The target was a thioesterase family protein from Nocardiaceae. The site brought together a stretch near its N-terminus, neighbouring strands and a helix near its C-terminus, with a mix of nonpolar and charged side chains.

Target sequence: MAAPDEPEPRAEAFPALWPVPTRWADDDHYGHVDAVSYYSYFDTAINGWLMASTGLDVRRLPAIGIVTEASCRFVRELSFPDQLHVGLSVERIEVSDIVYALAVFREDAEGFLELSATGRFVHVYVDPDTRQPAPIPPEIRSAAMLLMFEVD

Starting design, a 91-residue minibinder: GGGKFFLSDHLTEEEKQEMADFLQQAADILENSDDIDVLQDTIEDLENLIEEFKKAAKKVEGKSKEIQLFLTARVLLKQIKRKKAELEAAQ

Backbone model:
């Protein structure tokens, strides 16, 4: 018997969702949100959630998260003015690294969420002056632990 | 405690507001209470809400607002359980 294909992630499986509007400028000449915009949605959601969760400005901490790896798998196209929700989960937390597992969901006119893309971001925490790896700030670590991926 | 919530279909706007109010109350309890019995009662109410949401989700697809309430409940449950465990360890 053939193994089934991997199921699409569902919005309720993510520990958090971050609302992100599309912008007029996100559409390319073909009338669809271009690929680079998806990375902006992921980046916005990660940092926005961390700032909202901790009450801190992530840019002014003694260690800051640098993106060292980012990827996106596109499933369904988006267009302005789609309303989006970015699913946020943390796959792994190390001393200086956080690995996020992410998704973009489009909200339809009735409020249902449909998968548009999945993504993965790796943050490595560094001293902002020396750029050497540094431990994740405790407040960031505690917030990221709330995002550890779970299936209920 | 238990059995505080029953959901059969999509929540009405009034039910969504009642759930949001309860979740705000749970957040206030997390912030302001060190009473282990109050924390335990809140845990039981959150577990009931989460279980009712999971039952409804098997029958009908959830909408963004309903999903946000569900995720908020799960985060609060994690946080309150941690606080209760820390208080118990300090005894």

The binder's third helix lay across the site, from target Glu107 and Leu113, past Glu12 and Leu17, to Leu146. The loop before that helix met target Glu110 to Phe112. All structures and outcomes here were computed, not measured, with each mutation judged by its predicted interface. Each variant was built on the best design so far, called the parent.

The first variant changed binder Ile67 to Tyr, and the modelled interface deteriorated sharply. Isoleucine had rested against target Ala11 and Glu12, whereas the variant could not be placed reliably on the target. The aromatic ring was probably too bulky for that space.

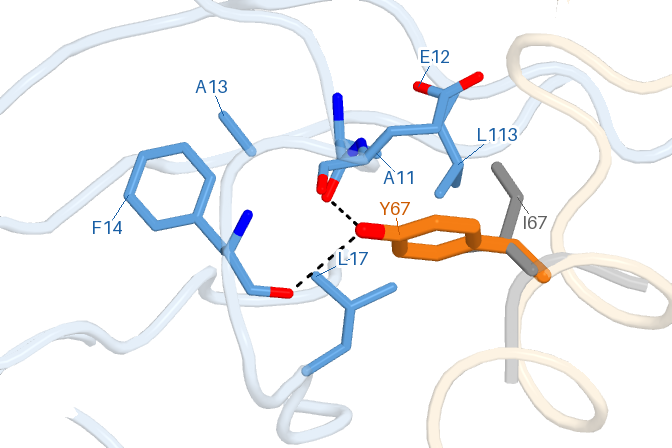
Binder Ile67 to Tyr near target Ala11, Glu12 and Leu113, with the old side chain gray, the new one orange and target residues blue. Only one of the repeated predictions is pictured each time, with dashes for its possible hydrogen bonds; only those that persist from model to model count as bonds in the text.

Ser64 to Gln with Leu71 to Tyr also made the modelled interface much worse. In the parent, Ser64 hydrogen-bonded to target Glu107, while Leu71 lay against target Glu12, Phe14, Ala16 and Leu17. Enlarging both helix residues left the binding mode uncertain, perhaps through crowding, though either could have been responsible.

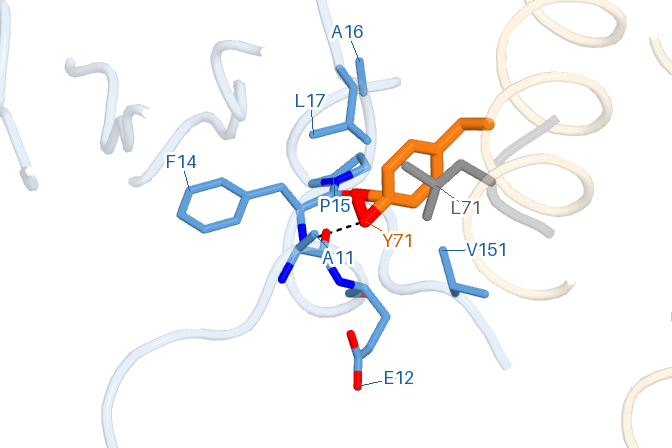
Binder Leu71 to Tyr beside target Glu12, Phe14, Ala16 and Leu17.

Combining Lys54 to Asn, Lys63 to Tyr, Ser64 to Tyr and Arg82 to Met brought a steep deterioration. Binder Lys54 and Arg82 had only grazed the target, but Lys63 had hydrogen-bonded to the backbone of target Glu110, and Ser64 had nestled against target His85, Glu107 and Leu113. That made the tyrosines the likelier culprits, although no dependable structure emerged to confirm it.

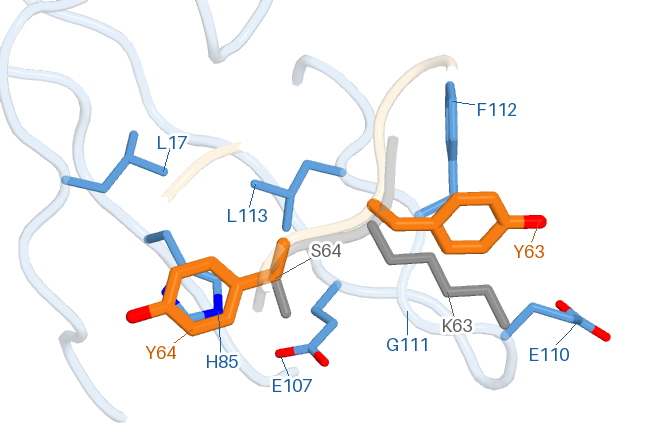
Binder Ser64 to Tyr and Lys63 to Tyr near target Glu107, Glu110 and Phe112.

With Glu61 to Met, Phe70 to His, Leu71 to Arg and Lys78 to Met, the modelled interface deteriorated severely, and the binder's position became unclear. Arginine put a charge where leucine had covered a largely nonpolar patch, and methionine lacked the amine with which Lys78 could bond to the backbone of target Leu146. Both were plausible costs, but neither was isolated.

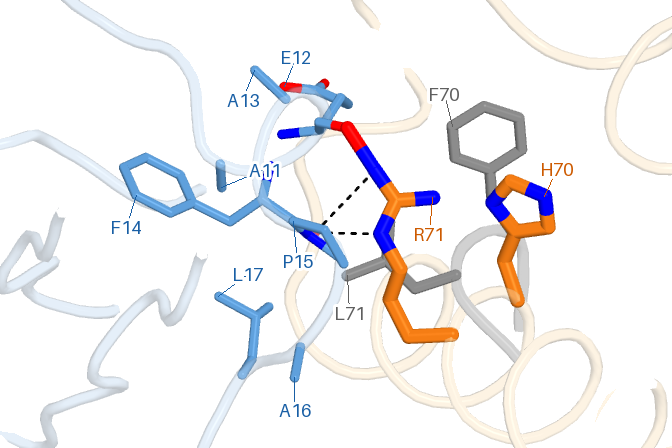
Binder Leu71 to Arg and Phe70 to His along target Ala11 to Leu17.

A variant carrying Glu61 to Trp, Ser64 to Arg, Arg74 to Tyr and Val75 to Met fared far worse than the parent. Binder Arg74 had hydrogen-bonded to the backbone of target Glu12 and Phe14. Losing that arginine or crowding position 64 may have mattered, but the predicted complex was too uncertain to say.

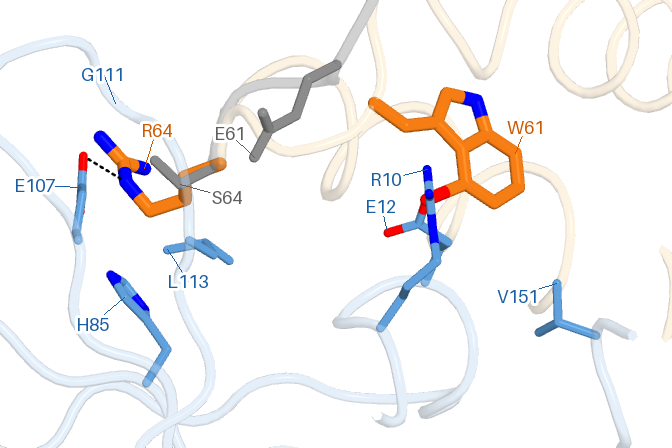
Binder Ser64 to Arg and Glu61 to Trp near target Arg10, Glu107 and Leu113.

Next came His10 to Met, Met19 to Val, Gln68 to Tyr and Gln79 to Met, and the modelled interface improved. Where Gln68 had hardly reached the target, Tyr68 lay against target Leu17, Pro19 and His85 and hydrogen-bonded to the histidine. Binder Met10 and Met19 made no consistent contact, Met79 kept the contact with target Leu146, and Lys63 let go of target Glu110. Tyrosine's broad ring and polar tip offered the likeliest explanation, though it was not tested alone. All four mutations were carried forward.

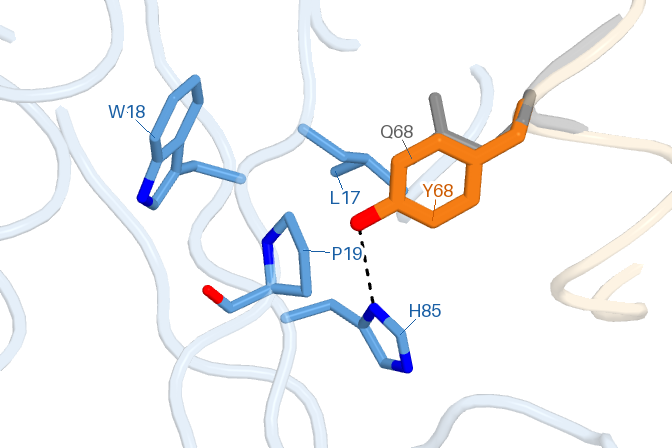
Binder Gln68 to Tyr beside target Leu17, Trp18, Pro19 and His85.

Changing Leu71 to Gln caused a large deterioration. Glutamine stayed against target Ala16 and Leu17 and even added hydrogen bonds to the backbone of Phe14 and Leu17, while binder Arg82 lost touch with target Ser142. The new bonds may not have repaid the cost of taking an amide out of water.

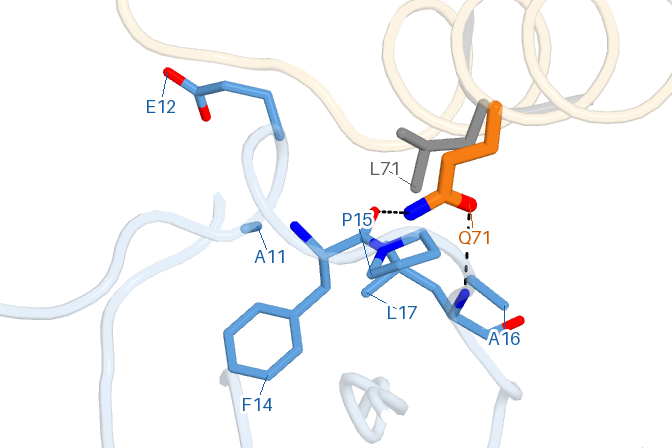
Binder Leu71 to Gln among target Phe14, Pro15, Ala16 and Leu17.

Gly62 to Leu, in the binder's loop, improved the modelled interface and joined the parent. Glycine's backbone hydrogen bond to target Leu113 disappeared, and leucine only brushed target Phe112. However, binder Lys63 regained its hold on target Glu110, and binder Phe70 settled against target Glu12. The benefit may therefore have come indirectly, from a change in loop shape.

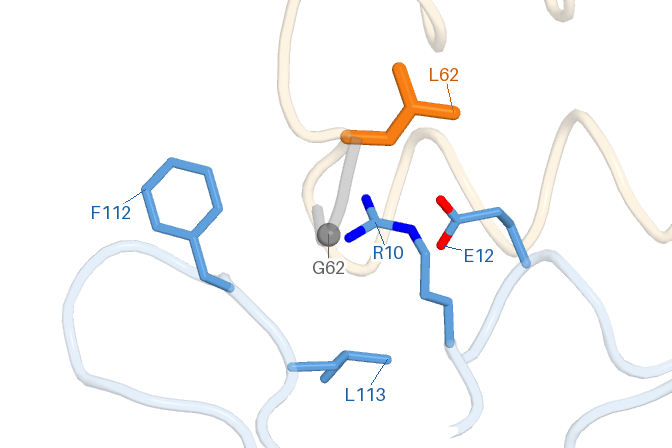
Binder Gly62 to Leu near target Phe112 and Leu113.

Phe70 to Met left the modelled interface essentially unchanged, so phenylalanine stayed. Both side chains leaned on target Glu12, suggesting that this contact did not need an aromatic ring.

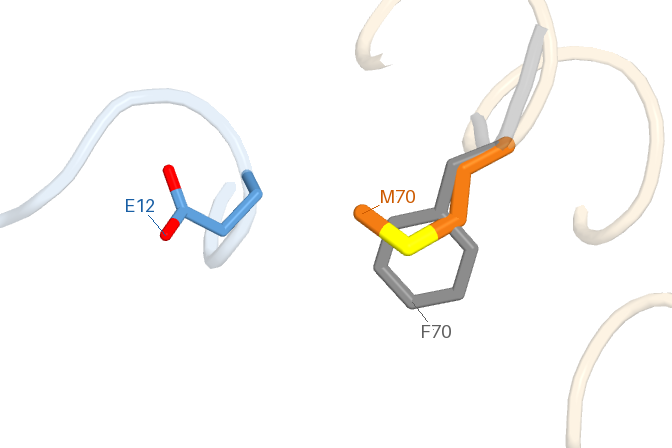
Binder Phe70 to Met beside target Glu12.

Together, Lys63 to Tyr, Ser64 to Val, Tyr68 to Ile and Arg74 to Asn made the modelled interface far worse, with no trustworthy placement of the binder. The original residues had hydrogen-bonded to target Glu110, Glu107, His85 and Glu12, respectively. Replacing them all probably removed too much polar anchoring.

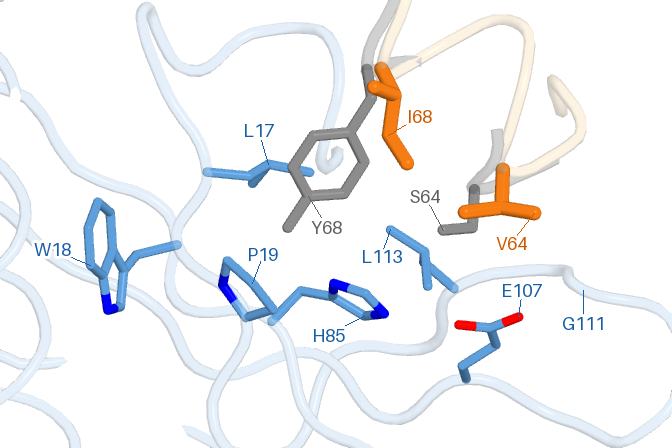
Binder Ser64 to Val and Tyr68 to Ile, overlaid on the parent's pose, near target Leu17, His85 and Glu107.

When Phe70 to Asn was paired with Arg82 to His, the modelled interface deteriorated heavily. Phe70 had covered target Glu12, and Arg82 had reached the backbone of target Ser142 with a hydrogen bond. The shorter replacements may have reached neither, but the binder's position was too doubtful to check.

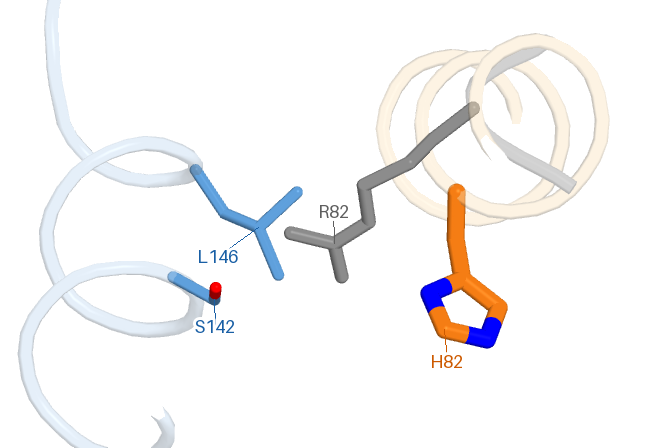
Binder Arg82 to His, overlaid on the parent's pose, with target Ser142 and Leu146.

Ile67 to Arg with Lys78 to Asn produced a sharp decline and no well-defined complex. Ile67 had sat among target Ala11, Glu12 and Leu113, probably an awkward space for a long, charged side chain. Asparagine may also have been too short to keep lysine's hydrogen bonds to the backbone of target Leu146 and Met148.

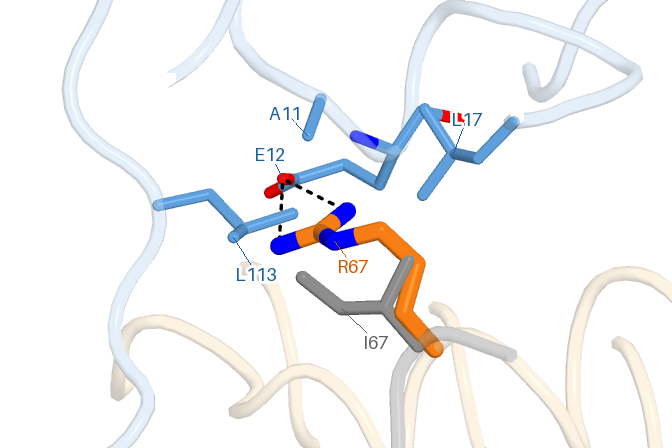
Binder Ile67 to Arg among target Ala11, Glu12, Leu17 and Leu113.

With Leu71 to Val and Val75 to Met, the modelled interface improved, and both mutations were kept. Val71 held on to target Glu12 and Ala16 but gave up Phe14 and Leu17. Met75 extended to target Pro15, Trp49 and Leu146, a nonpolar patch that valine had only skimmed. Binder Arg74 also regained its bond to target Phe14, and Arg82 met target Leu146. Filling the patch plausibly helped, although Met75 had not rescued the earlier variant that included it.

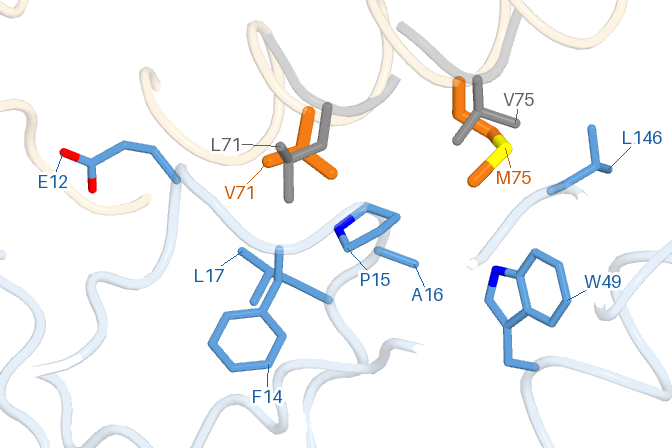
Binder Leu71 to Val and Val75 to Met near target Pro15, Ala16, Trp49 and Leu146.

The combination of Ile67 to Val, Tyr68 to Gln, Met75 to Gln and Arg82 to Glu did much worse than the parent. Val67 preserved isoleucine's contacts, but Gln68 and Glu82 no longer engaged the target consistently, and Val71 slipped off target Glu12. Gln75 hydrogen-bonded to the backbone of target Pro15 and Leu146 yet lost Trp49. As at position 71, new polar bonds apparently did not offset the losses.

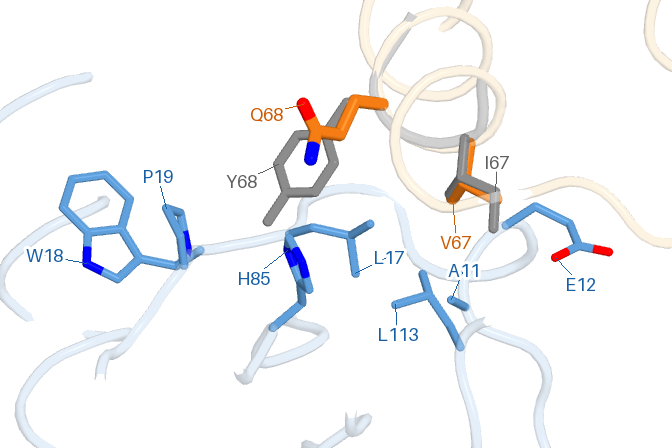
Binder Ile67 to Val and Tyr68 to Gln near target Ala11, Leu17, Pro19 and His85.

After Met79 to Ala, the modelled interface held about steady, and the parent kept methionine. Alanine gave up most of the contact with target Leu146, which suggested that this contact contributed little.

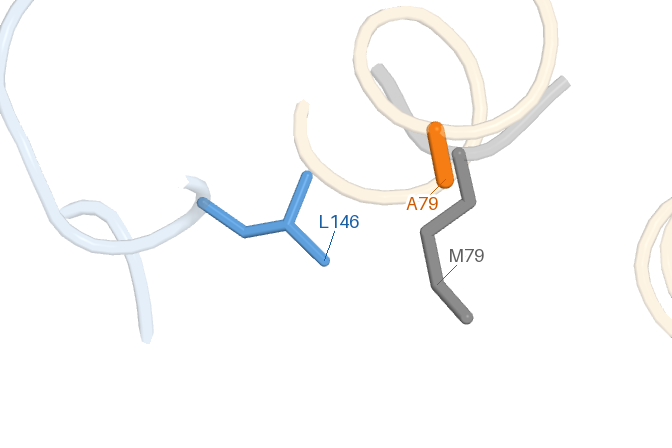
Binder Met79 to Ala beside target Leu146.

Met75 to Trp made the modelled interface deteriorate. Tryptophan lost methionine's contact with target Pro15 and made only glancing contact with Trp49, Ser53 and Leu146, while binder Val71 parted from target Glu12. The rigid ring seemed unable to settle where a flexible chain had fitted.

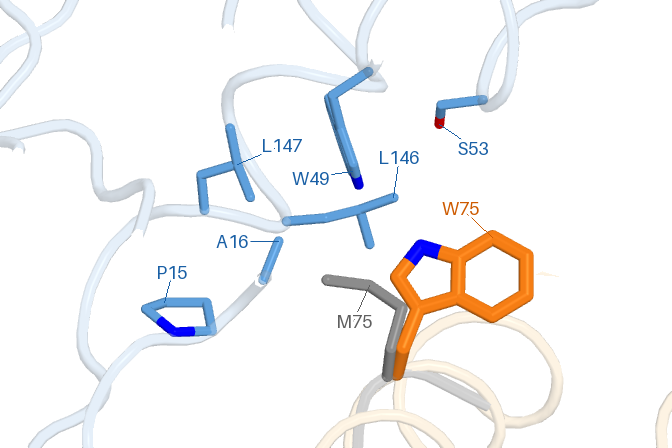
Binder Met75 to Trp near target Pro15, Trp49, Ser53 and Leu146.

The best design overall carried His10 to Met, Met19 to Val, Gly62 to Leu, Gln68 to Tyr, Leu71 to Val, Val75 to Met and Gln79 to Met. Its interface was confidently predicted and far better than that of the starting design.

Its sequence: GGGKFFLSDMLTEEEKQEVADFLQQAADILENSDDIDVLQDTIEDLENLIEEFKKAAKKVELKSKEIYLFVTARMLLKMIKRKKAELEAAQ

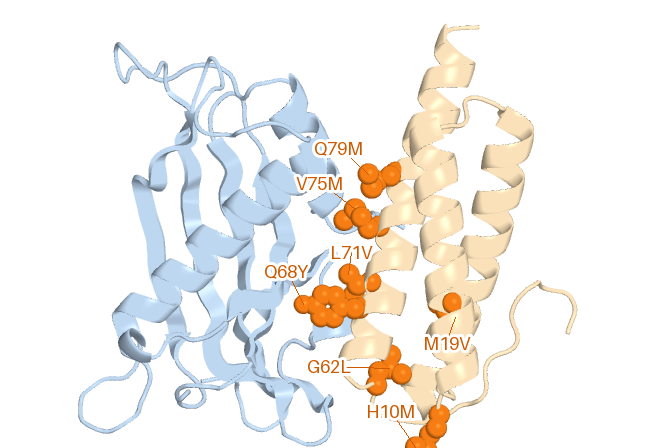
The whole final complex, with the target pale blue, the binder pale orange and side chains that differ from the start as orange spheres.

Against this target, the predictions favored a helix with a closely fitted, mostly nonpolar middle. That meant isoleucine at binder position 67 against target Ala11 and Leu113, tyrosine at 68 against Leu17, Pro19 and His85, valine or leucine at 71 over Ala16, and flexible methionine at 75 reaching Pro15, Trp49 and Leu146. Leucine was preferred to glycine at loop position 62, while position 70 tolerated methionine and 79 tolerated alanine.

Around that middle, the favored designs kept a small Ser64 bonded to target Glu107, and the long, basic Lys63, Arg74, Lys78 and Arg82 bonded to the target's backbone, although these were only ever changed alongside other mutations. The clearest things to avoid, according to the predictions, were large rings at 67 and 75 and a polar side chain at 71, even one that added hydrogen bonds.